Student: The target is a protein from Colwelliaceae with a C-type lysozyme inhibitor domain. Where does our 92-residue minibinder sit on it?

The target sequence, possibly one domain of the protein: MKFITVMAFVLLSVGCKATTKTSTAAATTNESVPNKLSWSCKEMFGSSKELVRLDAYPDEYMGKVYFDGEYESAYYRKEGLKRYWHFGEDGKHQIQLKPNGEAYYHDFSDAAEGESVTSELTLECDRN

The starting binder: MKQKVKFILAMKNHFAIFISLKDEELRFTMFYYSDGKTSLFSKSIPVEEATEEGVKEIIEKIVEEAKIPEEYREDFSNIDYKKMAEQLKKNQ

Tutor: It lies across a target sheet carrying Tyr75, Arg77, Glu79, Tyr84 and His86, and reaches the target loops around Asp90, Phe108 and Gly114. The site mixes aromatic and charged side chains, and the binder meets it mainly with four strands. All the structures and binding changes we discuss are computed predictions, unconfirmed by measurement.

Student: Trial 1 makes T38K/I79L in the binder. What happens?

Tutor: The pair is predicted to be strongly deleterious. Binder Thr38, on strand 4, hydrogen-bonds to target Gln94 and rests against Phe108, while binder Ile79, in a loop, has no lasting contact. The mutant cannot be placed reliably on the target. A long, charged lysine may fit poorly in threonine's space, but the mutations are not separated.

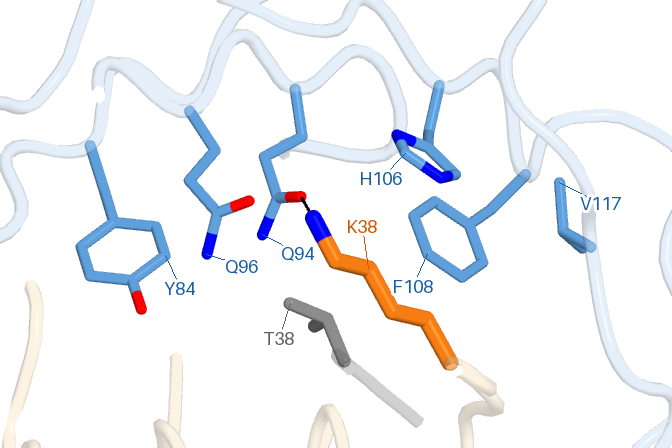
T38K, with the old side chain gray, the new one orange, and target residues including Gln94 and Phe108 blue. In every panel, a dashed line is a polar contact in that particular model; the text goes by what most predictions agree on, which may be fewer bonds.

Student: What about F7L/M11W/F15R in trial 2?

Tutor: It scores below the starting design, which remains the current lead. On binder strand 1, Leu7 loses phenylalanine's contact with target Met7, while Trp11 gains a backbone hydrogen bond with target Arg77. On strand 2, Arg15 loses the one Phe15 makes with that residue, and the binder shifts. Bringing two arginines together may be unfavorable, though any of the three mutations could contribute.

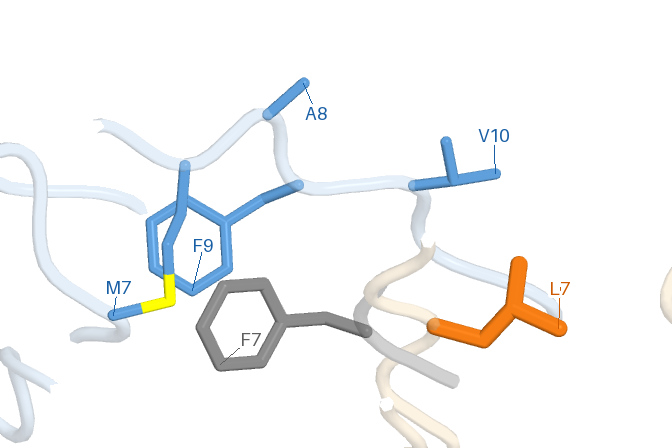
F7L beside target Met7, Ala8, Phe9 and Val10.

Student: And trial 3, V5I/K22N?

Tutor: It is predicted to be neutral and is not kept. Binder loop position 5 has no stable contact either way. Asn22, on strand 2, gives up lysine's salt bridge to target Glu89, but the binder shifts and its Lys4 forms one instead, which may compensate.

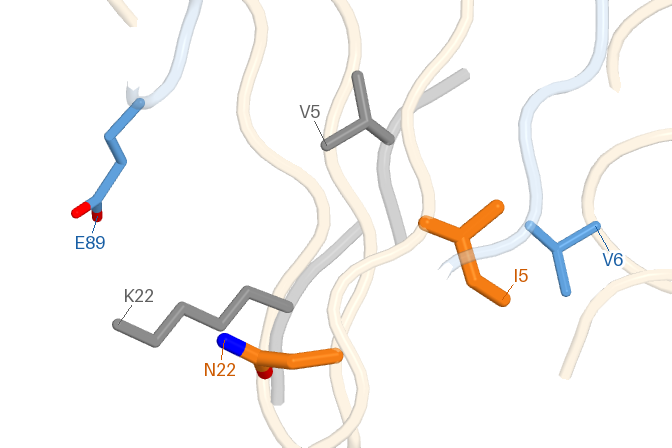
V5I/K22N with target Val6 and Glu89.

Student: Trial 4 is F31R alone. How does it fare?

Tutor: It scores far below the current lead. Binder Phe31, on strand 3, nestles among target His86, Gly91, Lys92 and Phe108, and with arginine no dependable binding arrangement emerges. That spot probably suits a flat, nonpolar ring much better than a positive charge next to a lysine.

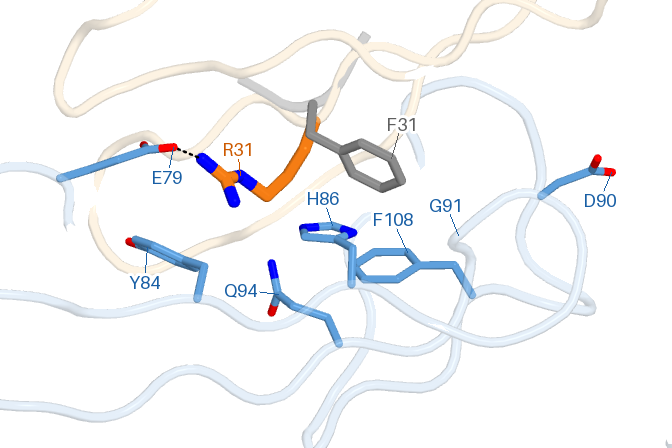
F31R among target residues including His86, Gly91 and Phe108.

Student: What does S34K do in trial 5?

Tutor: It is predicted to be beneficial, and the variant becomes the current lead. Neither serine nor lysine at this strand 3 position touches the target consistently, so the contacts do not explain the gain.

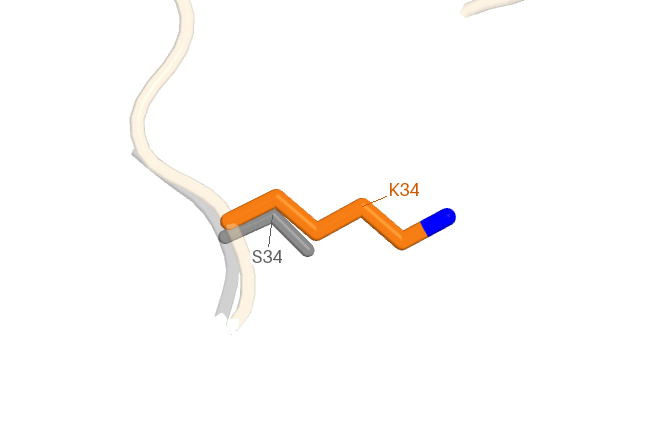
S34K, with no target residue near enough to draw.

Student: Trial 6 adds M11D/L40M. What is the result?

Tutor: It scores above the current lead, and both mutations are carried forward. Binder Met11 only grazes target Arg77, whereas Asp11 makes a backbone hydrogen bond with it as the binder shifts. On strand 4, Met40 keeps leucine's packing against target Phe108 and backbone pairing with Gly114, and also reaches target Lys92. An acid near arginine and a longer, flexible nonpolar side chain could each help.

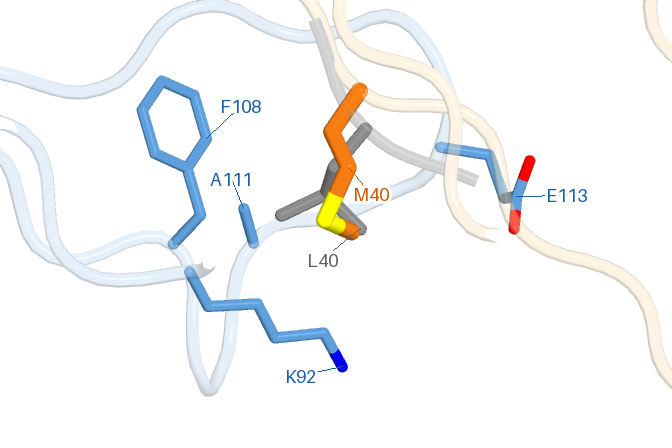
L40M with target Lys92, Phe108, Ala111 and Glu113.

Student: How about trial 7, K2Q/F31L/E74Q?

Tutor: That is predicted to be strongly deleterious. Beforehand, binder Lys2 touches target Cys16 from a loop, binder Phe31 sits against target His86 and Phe108, and Glu74 on binder helix 2 has no regular partner. Afterwards the complex is too uncertain to interpret. Trial 4 makes the lost ring a suspect, but this combination cannot establish that.

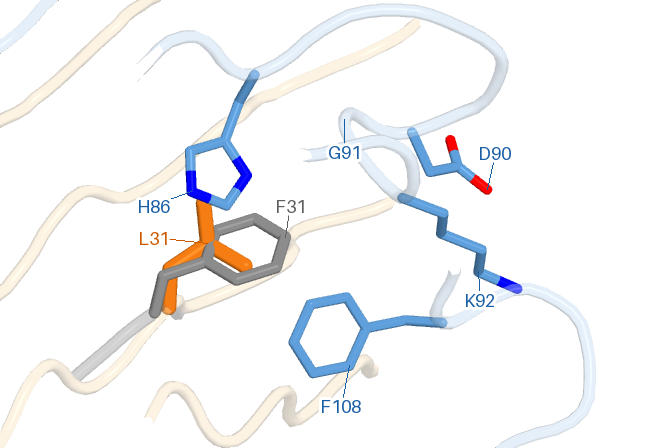
F31L near target His86, Asp90, Gly91, Lys92 and Phe108.

Student: And F31L by itself, in trial 8's place or later?

Tutor: That mutation is a separate trial; trial 8 is Y33F/T38V, which scores below the current lead. On strand 3, Phe33 still lies against target Arg77, Glu79 and Tyr84, but lacking the hydroxyl it only packs against target His86 instead of hydrogen-bonding to it. Binder Val38 touches target Tyr84 and Phe108 but loses the hydrogen bonds with Gln94 and Ser116, and the binder moves. Losing polar contacts at either position may explain the decline.

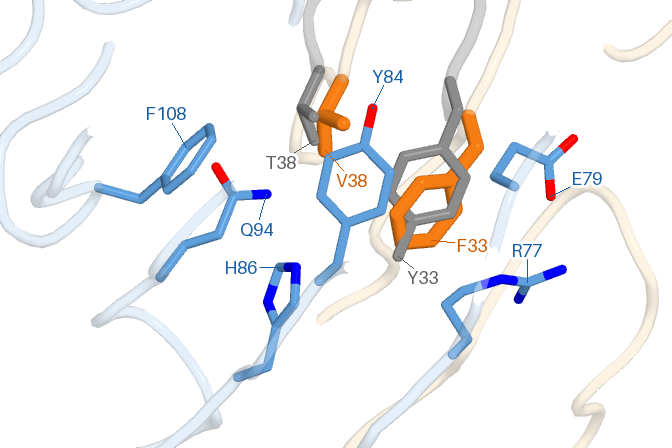
Y33F/T38V with target residues including Tyr84, His86, Gln94 and Phe108.

Student: Then how does F31L alone do in trial 9?

Tutor: It scores far below the current lead. The ring's contacts with target His86, Gly91, Lys92 and Phe108 again give way to an uncertain placement, so this mutation could account for trial 7 by itself. Since both leucine and arginine fare badly, the site appears to need phenylalanine's broad aromatic shape, beyond simple hydrophobicity.

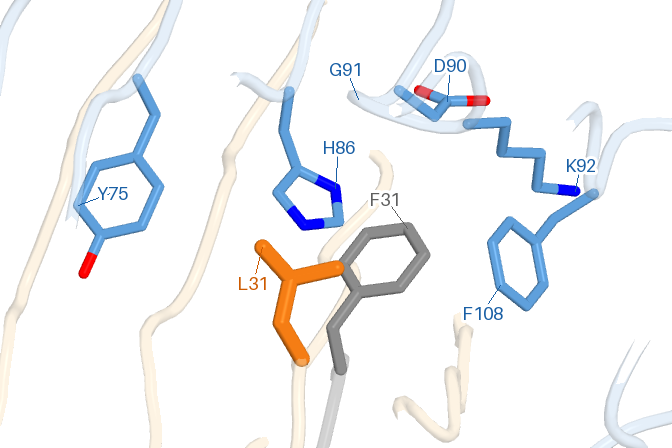
F31L with target residues including Tyr75, His86 and Phe108.

Student: Trial 10 combines F18Q/T29V/Y33L. What follows?

Tutor: The combination is predicted to be strongly deleterious. Binder Phe18, on strand 2, covers target Tyr75, His86, Asp90 and Gly91. On strand 3, Thr29 only brushes the target, while Tyr33 lies across its sheet. The mutant has no trustworthy placement. Removing two interface rings is a likely cause, though neither is tested alone.

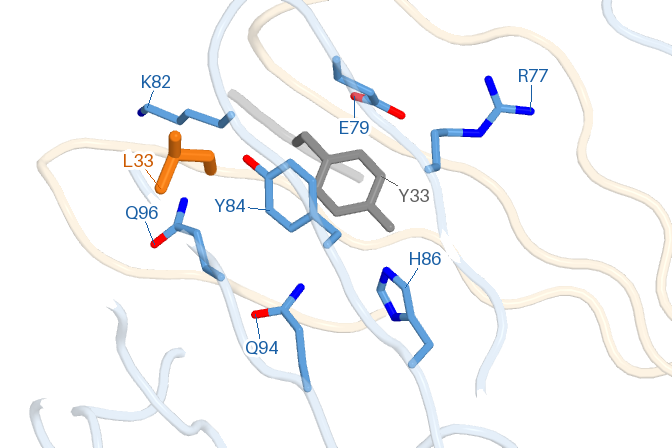
Y33L among target residues including Arg77, Glu79, Tyr84 and His86.

Student: What about L9V/K12L in trial 11?

Tutor: It is predicted to be beneficial and becomes the current lead. On strand 1, Leu9 only skims target Met7, whereas Val9 packs against target Tyr75. Binder Leu12 loses lysine's contact with target Phe3 but keeps the backbone hydrogen bond with Arg77. As the binder resettles, its Ile8 leaves target Tyr75, and its Asp11 hydrogen-bonds to that tyrosine and touches target Tyr61. Valine's preference for strands may help seat this edge, but the gain belongs to the pair.

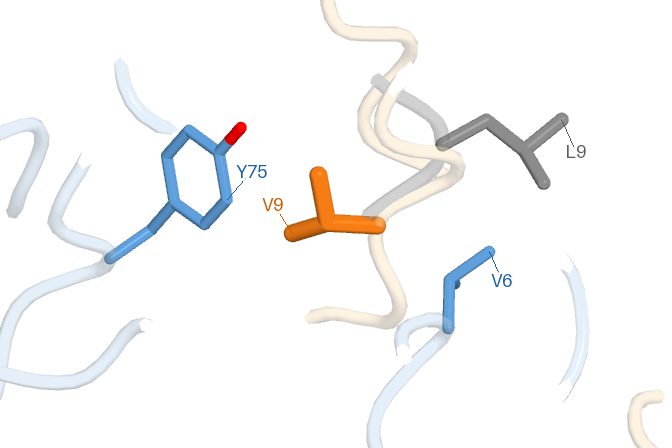
L9V near target Val6 and Tyr75, with the old binder laid onto the new pose.

Student: And Q3V/Q87V, trial 12?

Tutor: It scores level with the current lead and is not kept. Binder loop position 3 has no persistent contact before or after, and Val87 on helix 3 gains only a glancing approach to target Val10 and Leu12. The binder shifts, but the added nonpolar surface apparently finds little to cover.

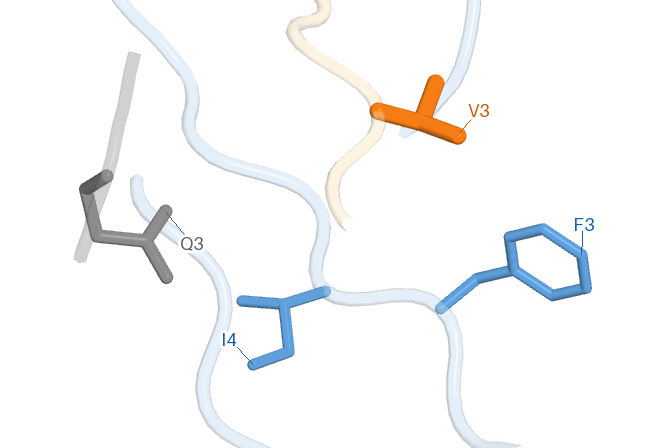
Q3V near target Phe3 and Ile4, with the old binder laid onto the new pose.

Student: Trial 13 is G36D. How does that do?

Tutor: It is predicted to be neutral, so the current lead stands. Asp36, in a binder loop, retains glycine's backbone hydrogen bond with target Gln96 and adds salt bridges to target Lys82 and Lys98. With a shift, binder Lys37 meets target Ser116 while binder Ala16 leaves target Tyr75. The salt bridges may only repay the cost of taking their charges out of water.

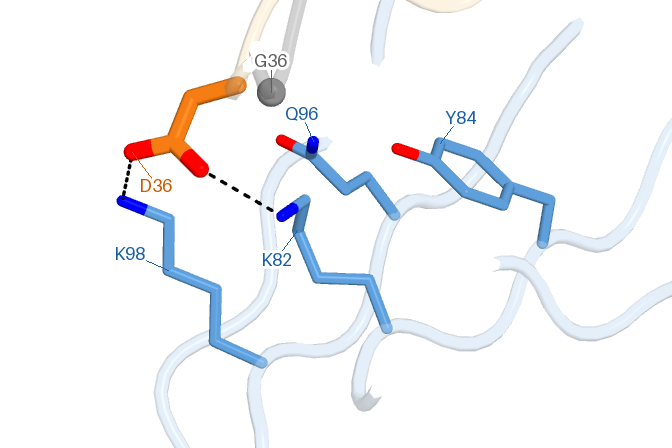
G36D with target Lys82, Tyr84, Gln96 and Lys98.

Student: What happens with G36D/T38V/S39L in trial 14?

Tutor: It scores above the current lead, and all three mutations are kept. Binder Asp36 exchanges the backbone bond with target Gln96 for a salt bridge to Lys82. Binder Val38 trades threonine's hydrogen bonds for contact with target Tyr84, staying against Phe108. Next along strand 4, Ser39 touches only target Gly114, whereas Leu39 also covers Glu115 and Ser116. Elsewhere, binder His14 gains a hydrogen bond to target Glu79, and binder Asn13 loses one with target Arg77.

Leucine's wider coverage of the target loop is a plausible contributor, since G36D is neutral alone and T38V belongs to a deleterious pair in trial 8. Still, no variant isolates S39L.

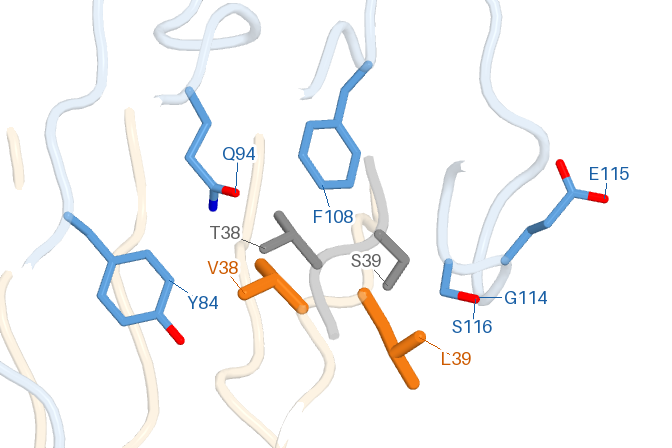
T38V/S39L with target residues including Tyr84, Phe108, Glu115 and Ser116.

Student: Trial 15 makes N13K/S77K. What is the outcome?

Tutor: It scores about the same as the current lead and is set aside. Binder Lys13, in a loop, turns asparagine's faint contact with target Arg77 into a backbone hydrogen bond, which seems to add little. Binder position 77, on helix 2, has no steady partner with either side chain.

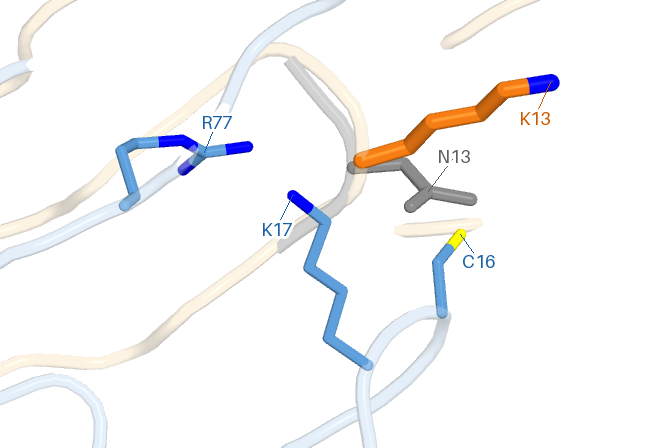
N13K beside target Cys16, Lys17 and Arg77.

Student: And D35G in trial 16?

Tutor: It is predicted to be neutral and is not adopted. Binder Asp35 just grazes target Lys82 from a loop, and glycine does likewise with target Lys82 and Tyr84. This side chain appears to contribute little.

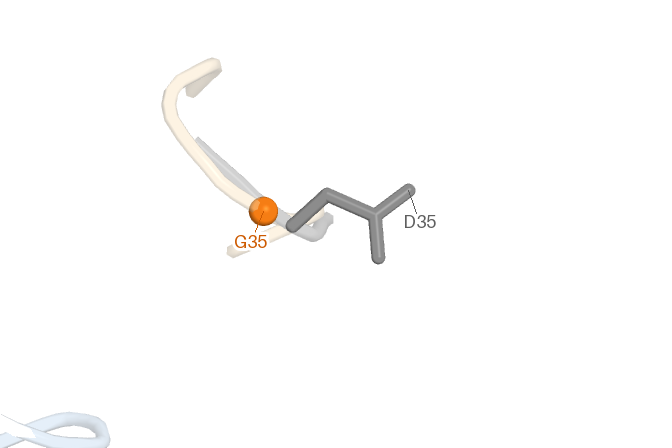
D35G, with no target residue close enough to show.

Student: How does trial 17, A10Y/A16P, compare?

Tutor: It scores far below the current lead. On strand 1, Tyr10 meets target Val6 in place of alanine's slight contact with target Leu12. On strand 2, Pro16 touches target Tyr75 as alanine does. However, the binder shifts: its Leu12 and Phe15 lose backbone hydrogen bonds with target Arg77, although its Asn13 gains one, and its Ser42 loses one with target Glu113. Proline lacks an amide hydrogen and may distort the strand, or the bulky tyrosine may displace it.

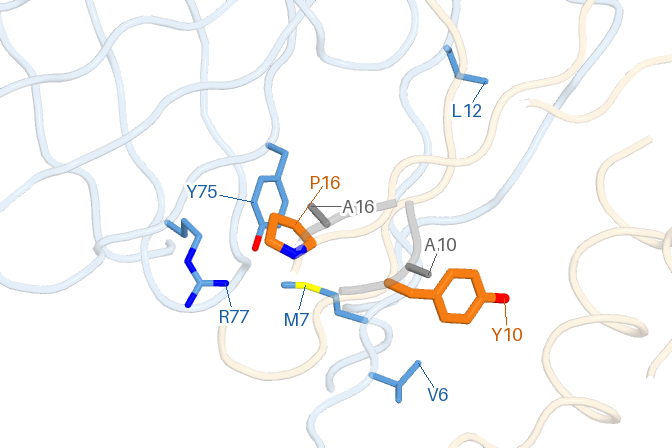
A10Y/A16P with target residues including Val6, Tyr75 and Arg77.

Student: What about K4L/F7G/L12Y in trial 18?

Tutor: It is predicted to be deleterious. In the current lead, binder Phe7 pairs its backbone with target Ala8 and rests on target Phe9, and Gly7 loses both contacts as the binder shifts. Binder Tyr12 keeps the backbone bond with target Arg77 but loses leucine's packing against Val14, while binder loop position 4 stays unengaged. Both trials replacing Phe7 score lower, suggesting its ring helps hold strand 1, but both include other mutations.

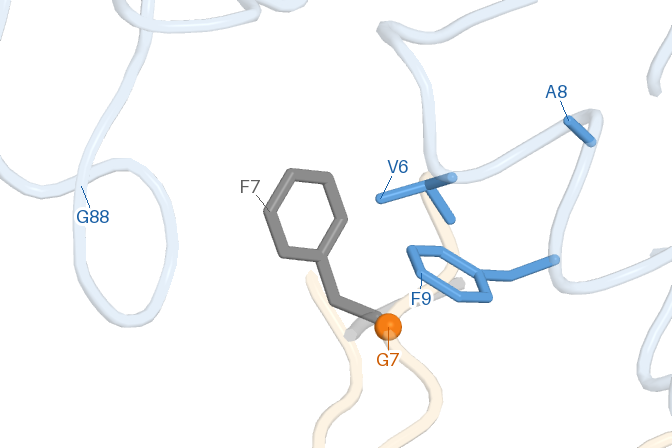
F7G with target Val6, Ala8, Phe9 and Gly88.

Student: Trial 19 is K22R. What does it do?

Tutor: It is predicted to be neutral, so lysine stays. Binder Arg22 preserves the salt bridge to target Glu89 and adds some packing against it. Together with asparagine in trial 3, this suggests a tolerant position.

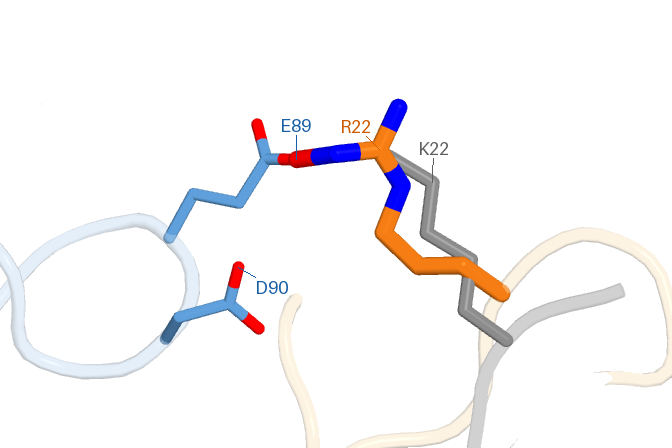
K22R beside target Glu89 and Asp90.

Student: Which design is best overall?

Tutor: The one from trial 14, carrying L9V/M11D/K12L/S34K/G36D/T38V/S39L/L40M. It scores far above the start, and its interface is predicted with confidence.

Its sequence: MKQKVKFIVADLNHFAIFISLKDEELRFTMFYYKDDKVLMFSKSIPVEEATEEGVKEIIEKIVEEAKIPEEYREDFSNIDYKKMAEQLKKNQ

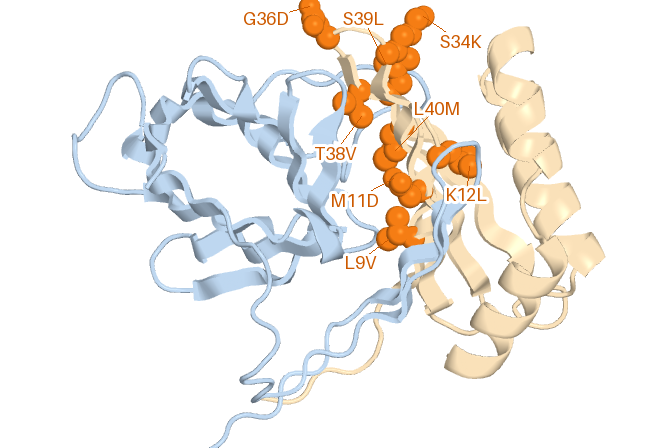
The final complex, with the target pale blue, the binder pale orange, and side chains that differ from the start as orange spheres.

Student: So what does this target want from a binder?

Tutor: The predictions favor an aromatic center. The clearest case is binder Phe31 against target His86, Gly91, Lys92 and Phe108. Binder Phe18 and Tyr33 flank it, the latter hydrogen-bonding to target His86, though their support comes from combined mutations.

On strand 1, they favor Phe7, Val9 and Asp11, whose backbones pair with target Ala8, Val10 and Leu12. The aspartate also engages target Tyr75 and Arg77, and the binder's own Leu12 covers target Val14. On strand 4, they favor nonpolar Val38, Leu39 and Met40 against target Tyr84, Phe108 and the loop around Gly114, each introduced alongside other mutations. Binder Lys34 is favored for reasons the contacts do not show.

The predictions argue against replacing the central rings and, less certainly, against lysine at binder position 38, arginine at 15, or glycine and proline in the contacting strands. Extra salt bridges at the rim are predicted to add little by themselves.